The starting design is a 73-residue minibinder against a Knr4/Smi1-like domain-containing protein from Intrasporangiaceae. Its long, arginine-rich N-terminal loop drapes over the target's strands and loops, its first helix lays hydrophobic side chains against a target helix and a nearby loop, and its second helix adds mostly polar contacts.

Target: MALTGSPSASRPQNVRDARWGEAVSDEEIAAAEQQLGLRLPPDWRDFLQGGPWLREGWLASGQFLQCYGPTEASELIAAWDPGAARHPGIYLLGGDGSRDLYCVDLRDAKPAVQLTDITSSGWHDAEPLLPSVSQFVDAIRDGSLRAYPQQ

Starting design: MSRLRNRRIRNYKGEDDPNVTEESLLQIFRFLVAYFEIQGRSARSEEDLEDLEEVVSEGIQRLARRLERIRRQ

In silico complex, binder last:
Amino acid sequence: MALTGSPSASRPQNVRDARWGEAVSDEEIAAAEQQLGLRLPPDWRDFLQGGPWLREGWLASGQFLQCYGPTEASELIAAWDPGAARHPGIYLLGGDGSRDLYCVDLRDAKPAVQLTDITSSGWHDAEPLLPSVSQFVDAIRDGSLRAYPQQ
Amino acid sequence: MSRLRNRRIRNYKGEDDPNVTEESLLQIFRFLVAYFEIQGRSARSEEDLEDLEEVVSEGIQRLARRLERIRRQ
Repeated sequence: MALTGSPSASRPQNVRDARWGEAVSDEEIAAAEQQLGLRLPPDWRDFLQGGPWLREGWLASGQFLQCYGPTEASELIAAWDPGAARHPGIYLLGGDGSRDLYCVDLRDAKPAVQLTDITSSGWHDAEPLLPSVSQFVDAIRDGSLRAYPQQ
Repeated sequence: MSRLRNRRIRNYKGEDDPNVTEESLLQIFRFLVAYFEIQGRSARSEEDLEDLEEVVSEGIQRLARRLERIRRQ
């Protein structure tokens, strides 16, 4: 009964086959920030703490999306780019469940959301997708997010 | 619907980047293992697992090509 127990007014609409994350605690946020040496963007923290938040599902746009909780993101970054040597400032927001990763460079005060992938060797392999985390969250909530809007 | 259907072919300009090293490629291999484990936990079907295997195999092949290029220099 997860949906009946926890839906909020801000939940993404029209998500097929959704799995939802429970609201993330201040303690879990702080632990990830300490491990990474970074502060999460306020809008992303609000998304994760305003749960239930979309952990994964098919958006109305046709995009399969996974969003990472802060512990999972921290674990992936530690395995992928220990010490952020290849991507200074990186934080991973999520991915397409496949090759693509959504990320931000937290050295910027208002970072763009960028698209990269699981074999990225550095920031040169990433490209801007949306100008802000706020717009990324909005695109998730209204179901419009796509990594590849045109083929 | 396969998770692979909606992706575009990416331009990997960094393949010739002199900052790409054997150690950085080994770090990416370690990530692919962790990624496979995480994605395998969320797999919902045999098709999802097959798609995941294909994604990891493509990643390994790309990294092997980059490693071979470095070792020839």

All the structures here are models, and every verdict on whether a change helps, hurts or leaves binding alone comes from computation, not measurement. Each variant is built on and compared with the best design so far, which I call the template.

The first variant combines Y12P, F31V and E58D, and the predicted effect is negative. It has no reliable pose, so only the old contacts can be read. Binder Y12, in the N-terminal loop, hydrogen-bonds to target D117; F31, on helix 1, sits against target L76, A79, W80 and I118; and E58, on helix 2, only grazes target R99. Proline cannot donate that hydrogen bond and valine is probably too small for the hydrophobic patch, but the blame can't be divided.

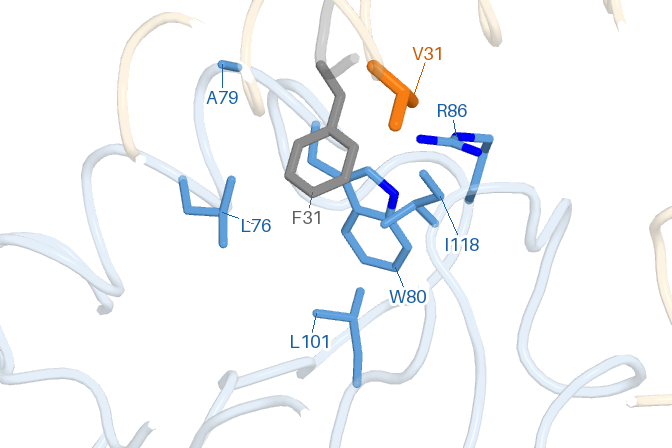
F31V beside target L76, A79, W80, R86, L101 and I118, with the old side chain gray, the new one orange and target residues blue. The close-ups each come from a single predicted structure, whose polar contacts are dashed; the discussion ignores those that don't recur across predictions.

L32I with R44Y also comes out behind the starting design in the prediction, again without a trustworthy pose. In the template, L32 on helix 1 rests on target I118, while R44, in the loop between the helices, forms a salt bridge with target E56 and a hydrogen bond to the backbone of target D17. Tyrosine gives up the charge, and β-branched isoleucine is less comfortable in a helix. Either could matter.

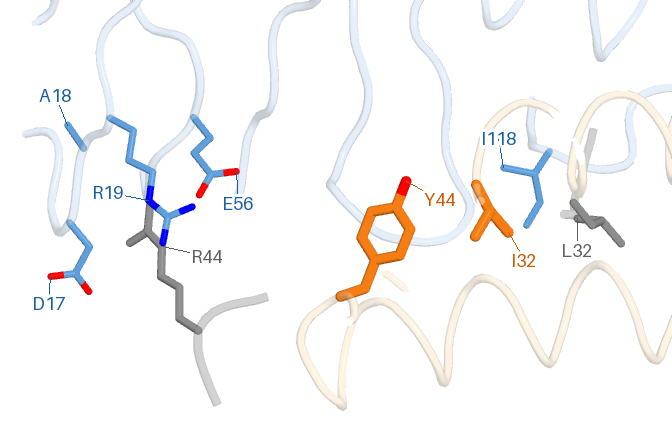
R44Y and L32I laid onto the earlier design's pose, with target D17, A18, R19, E56 and I118.

S24E plus Q27D, both on helix 1, is computed to be strongly favorable. S24 only brushes target R86, whereas E24 lies against it. Position 27 gives up its contact with target P82 and now lightly touches R86 too. Two carboxylates near an arginine suggest charge complementarity, though neither is tested alone. The N-terminal loop also adjusts, with binder R3 pairing with target E56 and binder R7 leaving the like-charged target R99. This variant becomes the template.

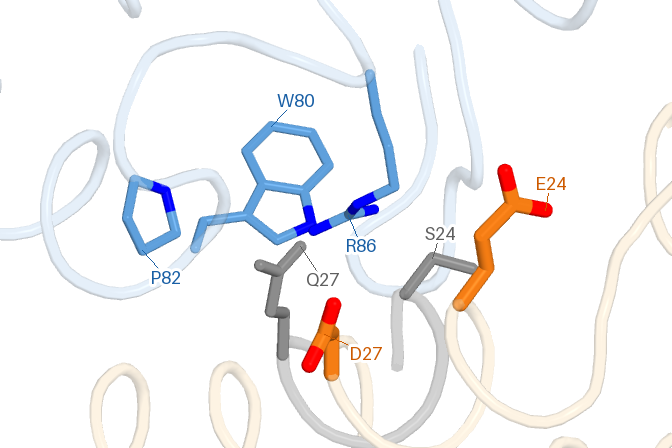
Q27D and S24E with target W80, P82 and R86.

Y35W, further along helix 1, underperforms badly in silico. The tyrosine hydrogen-bonds to the backbone of target S98 and leans on target I118. Tryptophan keeps neither interaction and lies on target G97 and S98 instead, and binder I38 loses touch with target E75. My inference is that the site suits tyrosine's particular shape, with a ring for I118 and a hydroxyl placed to reach the backbone.

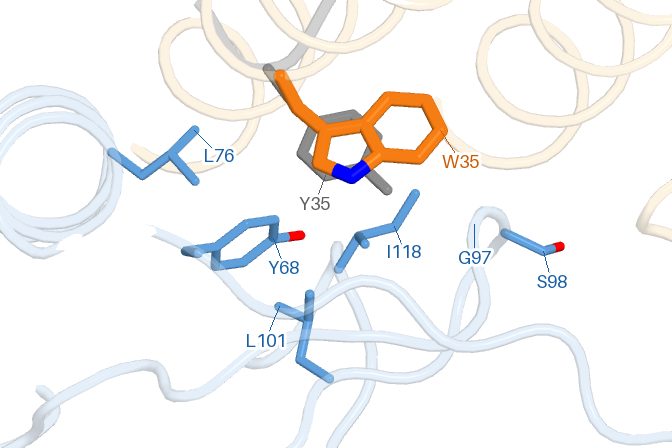
Y35W with target Y68, L76, G97, S98, L101 and I118.

Y12W, D27T and Y35R together are predicted to be deleterious, and the binder adopts a different pose. Y12's hydrogen bonds to target S120 and D125 disappear as W12 settles on target S98 and R99. T27 has no negative charge to offer target R86 and merely skims I118. R35 reaches the backbone of target G97 and S98 and touches Y68 and L76, but leaves I118. Backbone hydrogen bonding from position 35 is apparently not enough to rescue this combination.

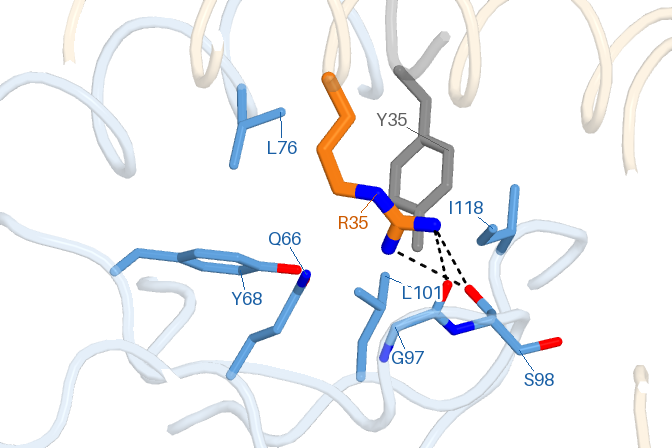
Y35R with target Q66, Y68, L76, G97, S98, L101 and I118.

For R66K, on helix 2, the predicted effect is strongly negative. The arginine donates a hydrogen bond to the backbone of target T119, while the lysine makes no lasting contact, and binder Y12 comes off target D125 as well. Since the charge is unchanged, the reach and hydrogen-bonding geometry of the guanidinium group are the likely difference.

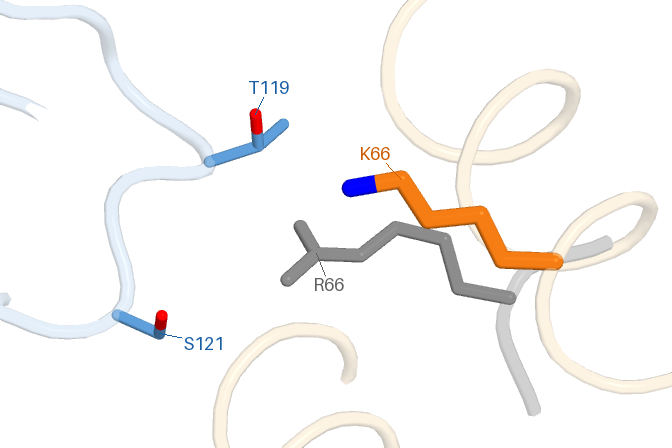
R66K with target T119 and S121.

S42R, at the end of helix 1, comes out ahead in the prediction. The serine does little beyond grazing target R19. Arginine extends to salt bridges with target E56 and E72, hydrogen-bonds to the backbone of R55 and C67, and lies along Q66 and Y68. This site of carboxylates and backbone carbonyls suits a guanidinium, seemingly enough to outweigh the positive charge of target R55 nearby. Elsewhere, binder K13 gains a salt bridge to target E127 and binder D17 a hydrogen bond to target S121. S42R is carried forward into the template.

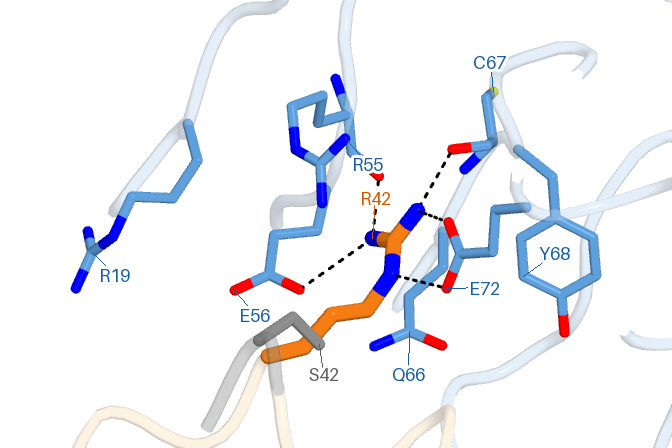
S42R with target R19, R55, E56, Q66, C67, Y68 and E72.

The pair E23R and D48E is computed to be unfavorable. Position 23, on helix 1, has no stable target contact with either side chain. On helix 2, D48 is also clear of the target, but the longer glutamate reaches a salt bridge with target R19 while coming close to the like-charged E56. The new K13 and D17 interactions in the binder's loop are lost too, so an added salt bridge need not be a net gain.

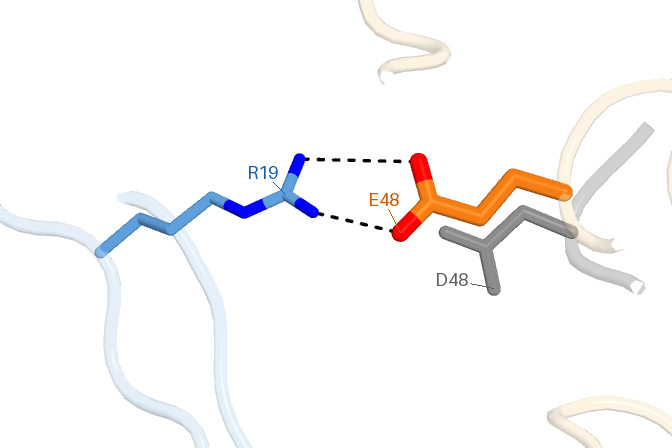
D48E with target R19.

Combining R8V, F31V and R42K leaves the design far behind the template in the prediction, with no dependable pose. In the template, loop residue R8 touches target Y148, F31 covers the hydrophobic patch and R42 occupies the acidic site. Lysine keeps the charge but can't donate hydrogen bonds in as many directions as arginine. Both variants containing F31V lack a reliable pose, which is suggestive, although that change never appears alone.

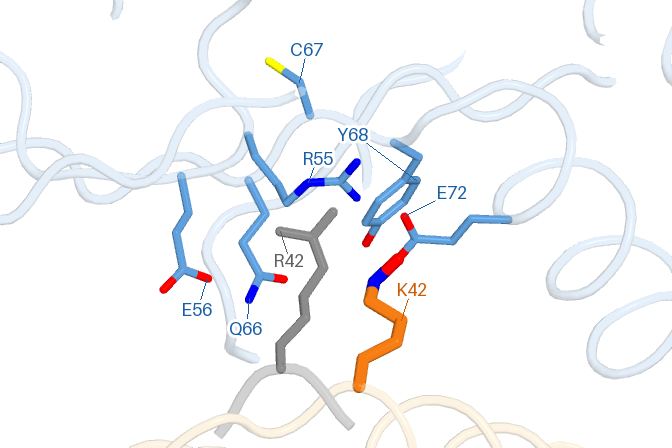
R42K with target R55, E56, Q66, C67, Y68 and E72.

R41L, on helix 1, is predicted to be deleterious. The arginine forms a salt bridge with target E75, and the leucine finds no persistent partner. Binder R8 also loses contact with target Y148. The simplest reading is that position 41 needs a long, positive side chain to reach that glutamate.

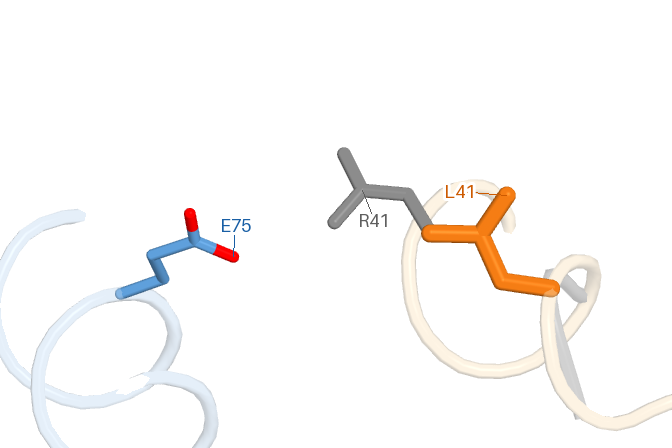
R41L with target E75.

A variant with K13E, A34M and R42Y underperforms in silico. Loop residue K13 lies along target T116, D117 and D125, hydrogen-bonds through its backbone to D117 and T119, and pairs with E127. Glutamate lets go entirely, as one might expect on such an acidic surface. Y42 hydrogen-bonds to target E72 and, through its backbone, to R19, but loses arginine's salt bridges. M34, on helix 1, makes fuller contact with target A79 than alanine does, though any benefit is hidden by the other changes.

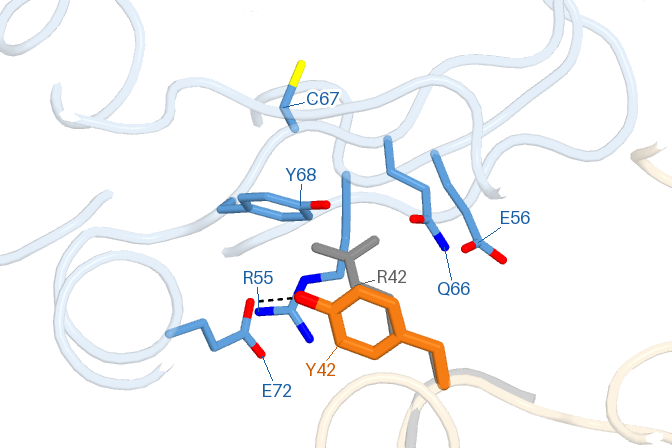
R42Y with target R55, E56, Q66, C67, Y68 and E72.

With E23R, Q39I and E47Q, the predicted effect is positive. On helix 1, Q39 hydrogen-bonds to target Q66, and isoleucine trades that for nonpolar contact with target Y68 and L76, extending the hydrophobic face that includes binder F31. Position 23 and position 47, on helix 2, have no steady contact before or after. Q39I is therefore the most visible explanation, but the other two make the binder more positive and could act at a distance. All three join the template.

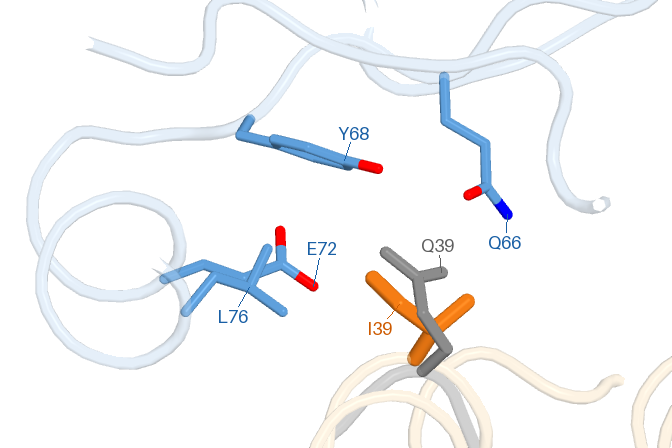
Q39I with target Q66, Y68, E72 and L76.

R44E, in the loop between the helices, is computed to be unfavorable. It looks reasonable on paper, since R44 sits close to target R19 and the glutamate does turn that repulsion into a salt bridge. However, it gives up the salt bridge to target E56 and the hydrogen bond to the backbone of target D17, and several contacts of the binder's N-terminal loop slip. Arginine's partners seem to be worth more than its repulsion costs.

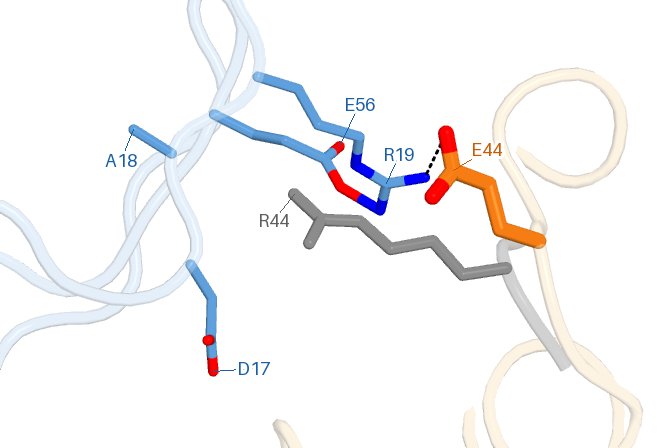
R44E with target D17, A18, R19 and E56.

D17Y with V55S is predicted to be strongly deleterious. Binder D17, in the N-terminal loop, hydrogen-bonds to target S121 and H124, whereas tyrosine only rests on H124 and D125. On helix 2, V55 nestles against target S98 and R99; serine gains a hydrogen bond to S98 but loses R99. The backbone hydrogen bonds from binder R10 and N11 to target R99 also vanish. Both changes may disturb the anchoring around R99, and their shares can't be separated.

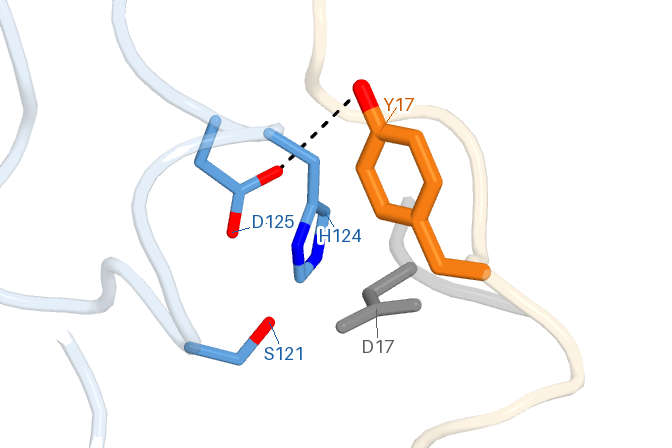
D17Y with target S121, H124 and D125.

Y12L paired with R44E comes out behind in the prediction. In this template Y12 touches target R99, I118 and T119, while the smaller leucine reaches D117 and T119. E44 again pairs with target R19 at the expense of E56, and binder K13 loses its backbone hydrogen bond to target D117. Because R44E is unfavorable by itself, this says little about the leucine.

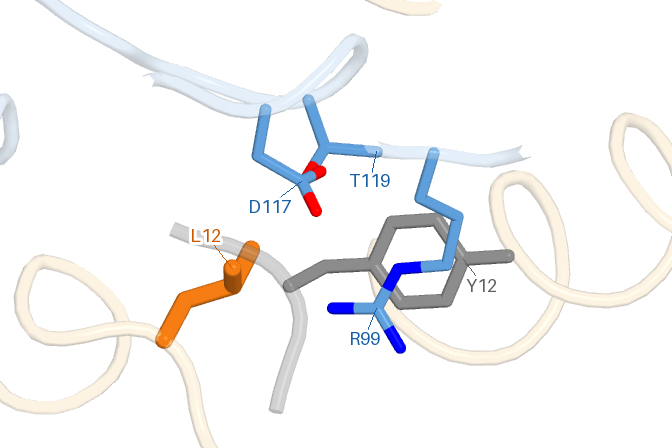
Y12L with target R99, D117 and T119, the old binder laid onto the new pose.

Y12L, K13L and D48E together are computed to be strongly unfavorable, and the pose shifts. L12 touches only target S98, L13 has no stable contact, and E48 again pairs with target R19. Losing K13's hold on the acidic stretch is a plausible cause, and it fits the K13E variant, although neither isolates that position.

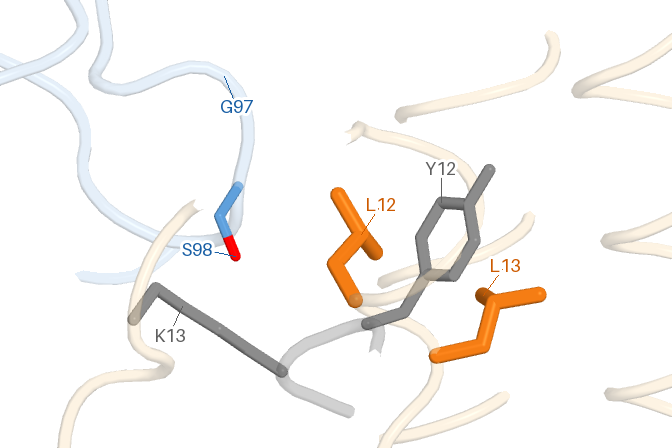
K13L and Y12L with target G97 and S98, the old binder laid onto the new pose.

The best design overall is the template carrying E23R, S24E, Q27D, Q39I, S42R and E47Q. It is predicted to be far better than the starting design, and its modelled interface is confident.

Final design: MSRLRNRRIRNYKGEDDPNVTERELLDIFRFLVAYFEIIGRRARSEQDLEDLEEVVSEGIQRLARRLERIRRQ

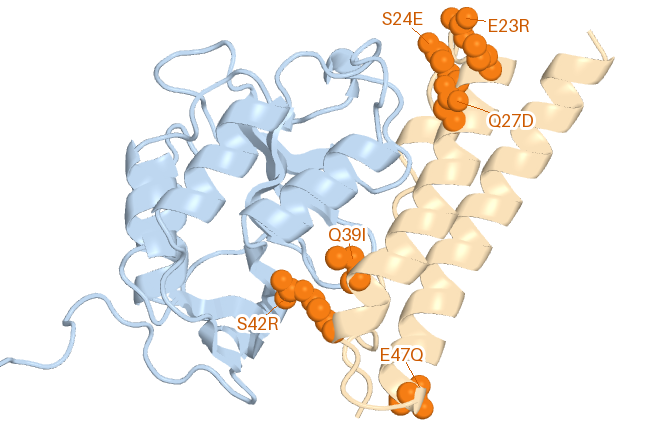
The whole final complex, with the target pale blue, the binder pale orange and the side chains that differ from the start as orange spheres.

The predictions favor a helix 1 with a hydrophobic middle and charged ends. In the middle, binder F31, L32 and I39 cover the target surface formed by Y68, L76, A79, W80 and I118, and Y35 adds a hydrogen bond to the backbone of S98. At one end, acidic residues at 24 and 27 face target R86, with D27 forming a salt bridge in the final model. At the other, arginines at 41, 42 and, just past the helix, 44 meet target E75, E72 and E56. Single changes give the firmest support to Y35, R41, R42, R44 and R66, although R66 has no steady contact in the final model.

With less certainty, the predictions favor keeping Y12, K13 and D17 in the binder's loop against the target stretch from T116 to E127, and V55 against target S98 and R99. They argue against shrinking F31, putting tryptophan at 35 or lysine at 66, removing the positive charges that face the target's acidic patches, and adding glutamates at 44 or 48 to pair with target R19 when E56 lies so close.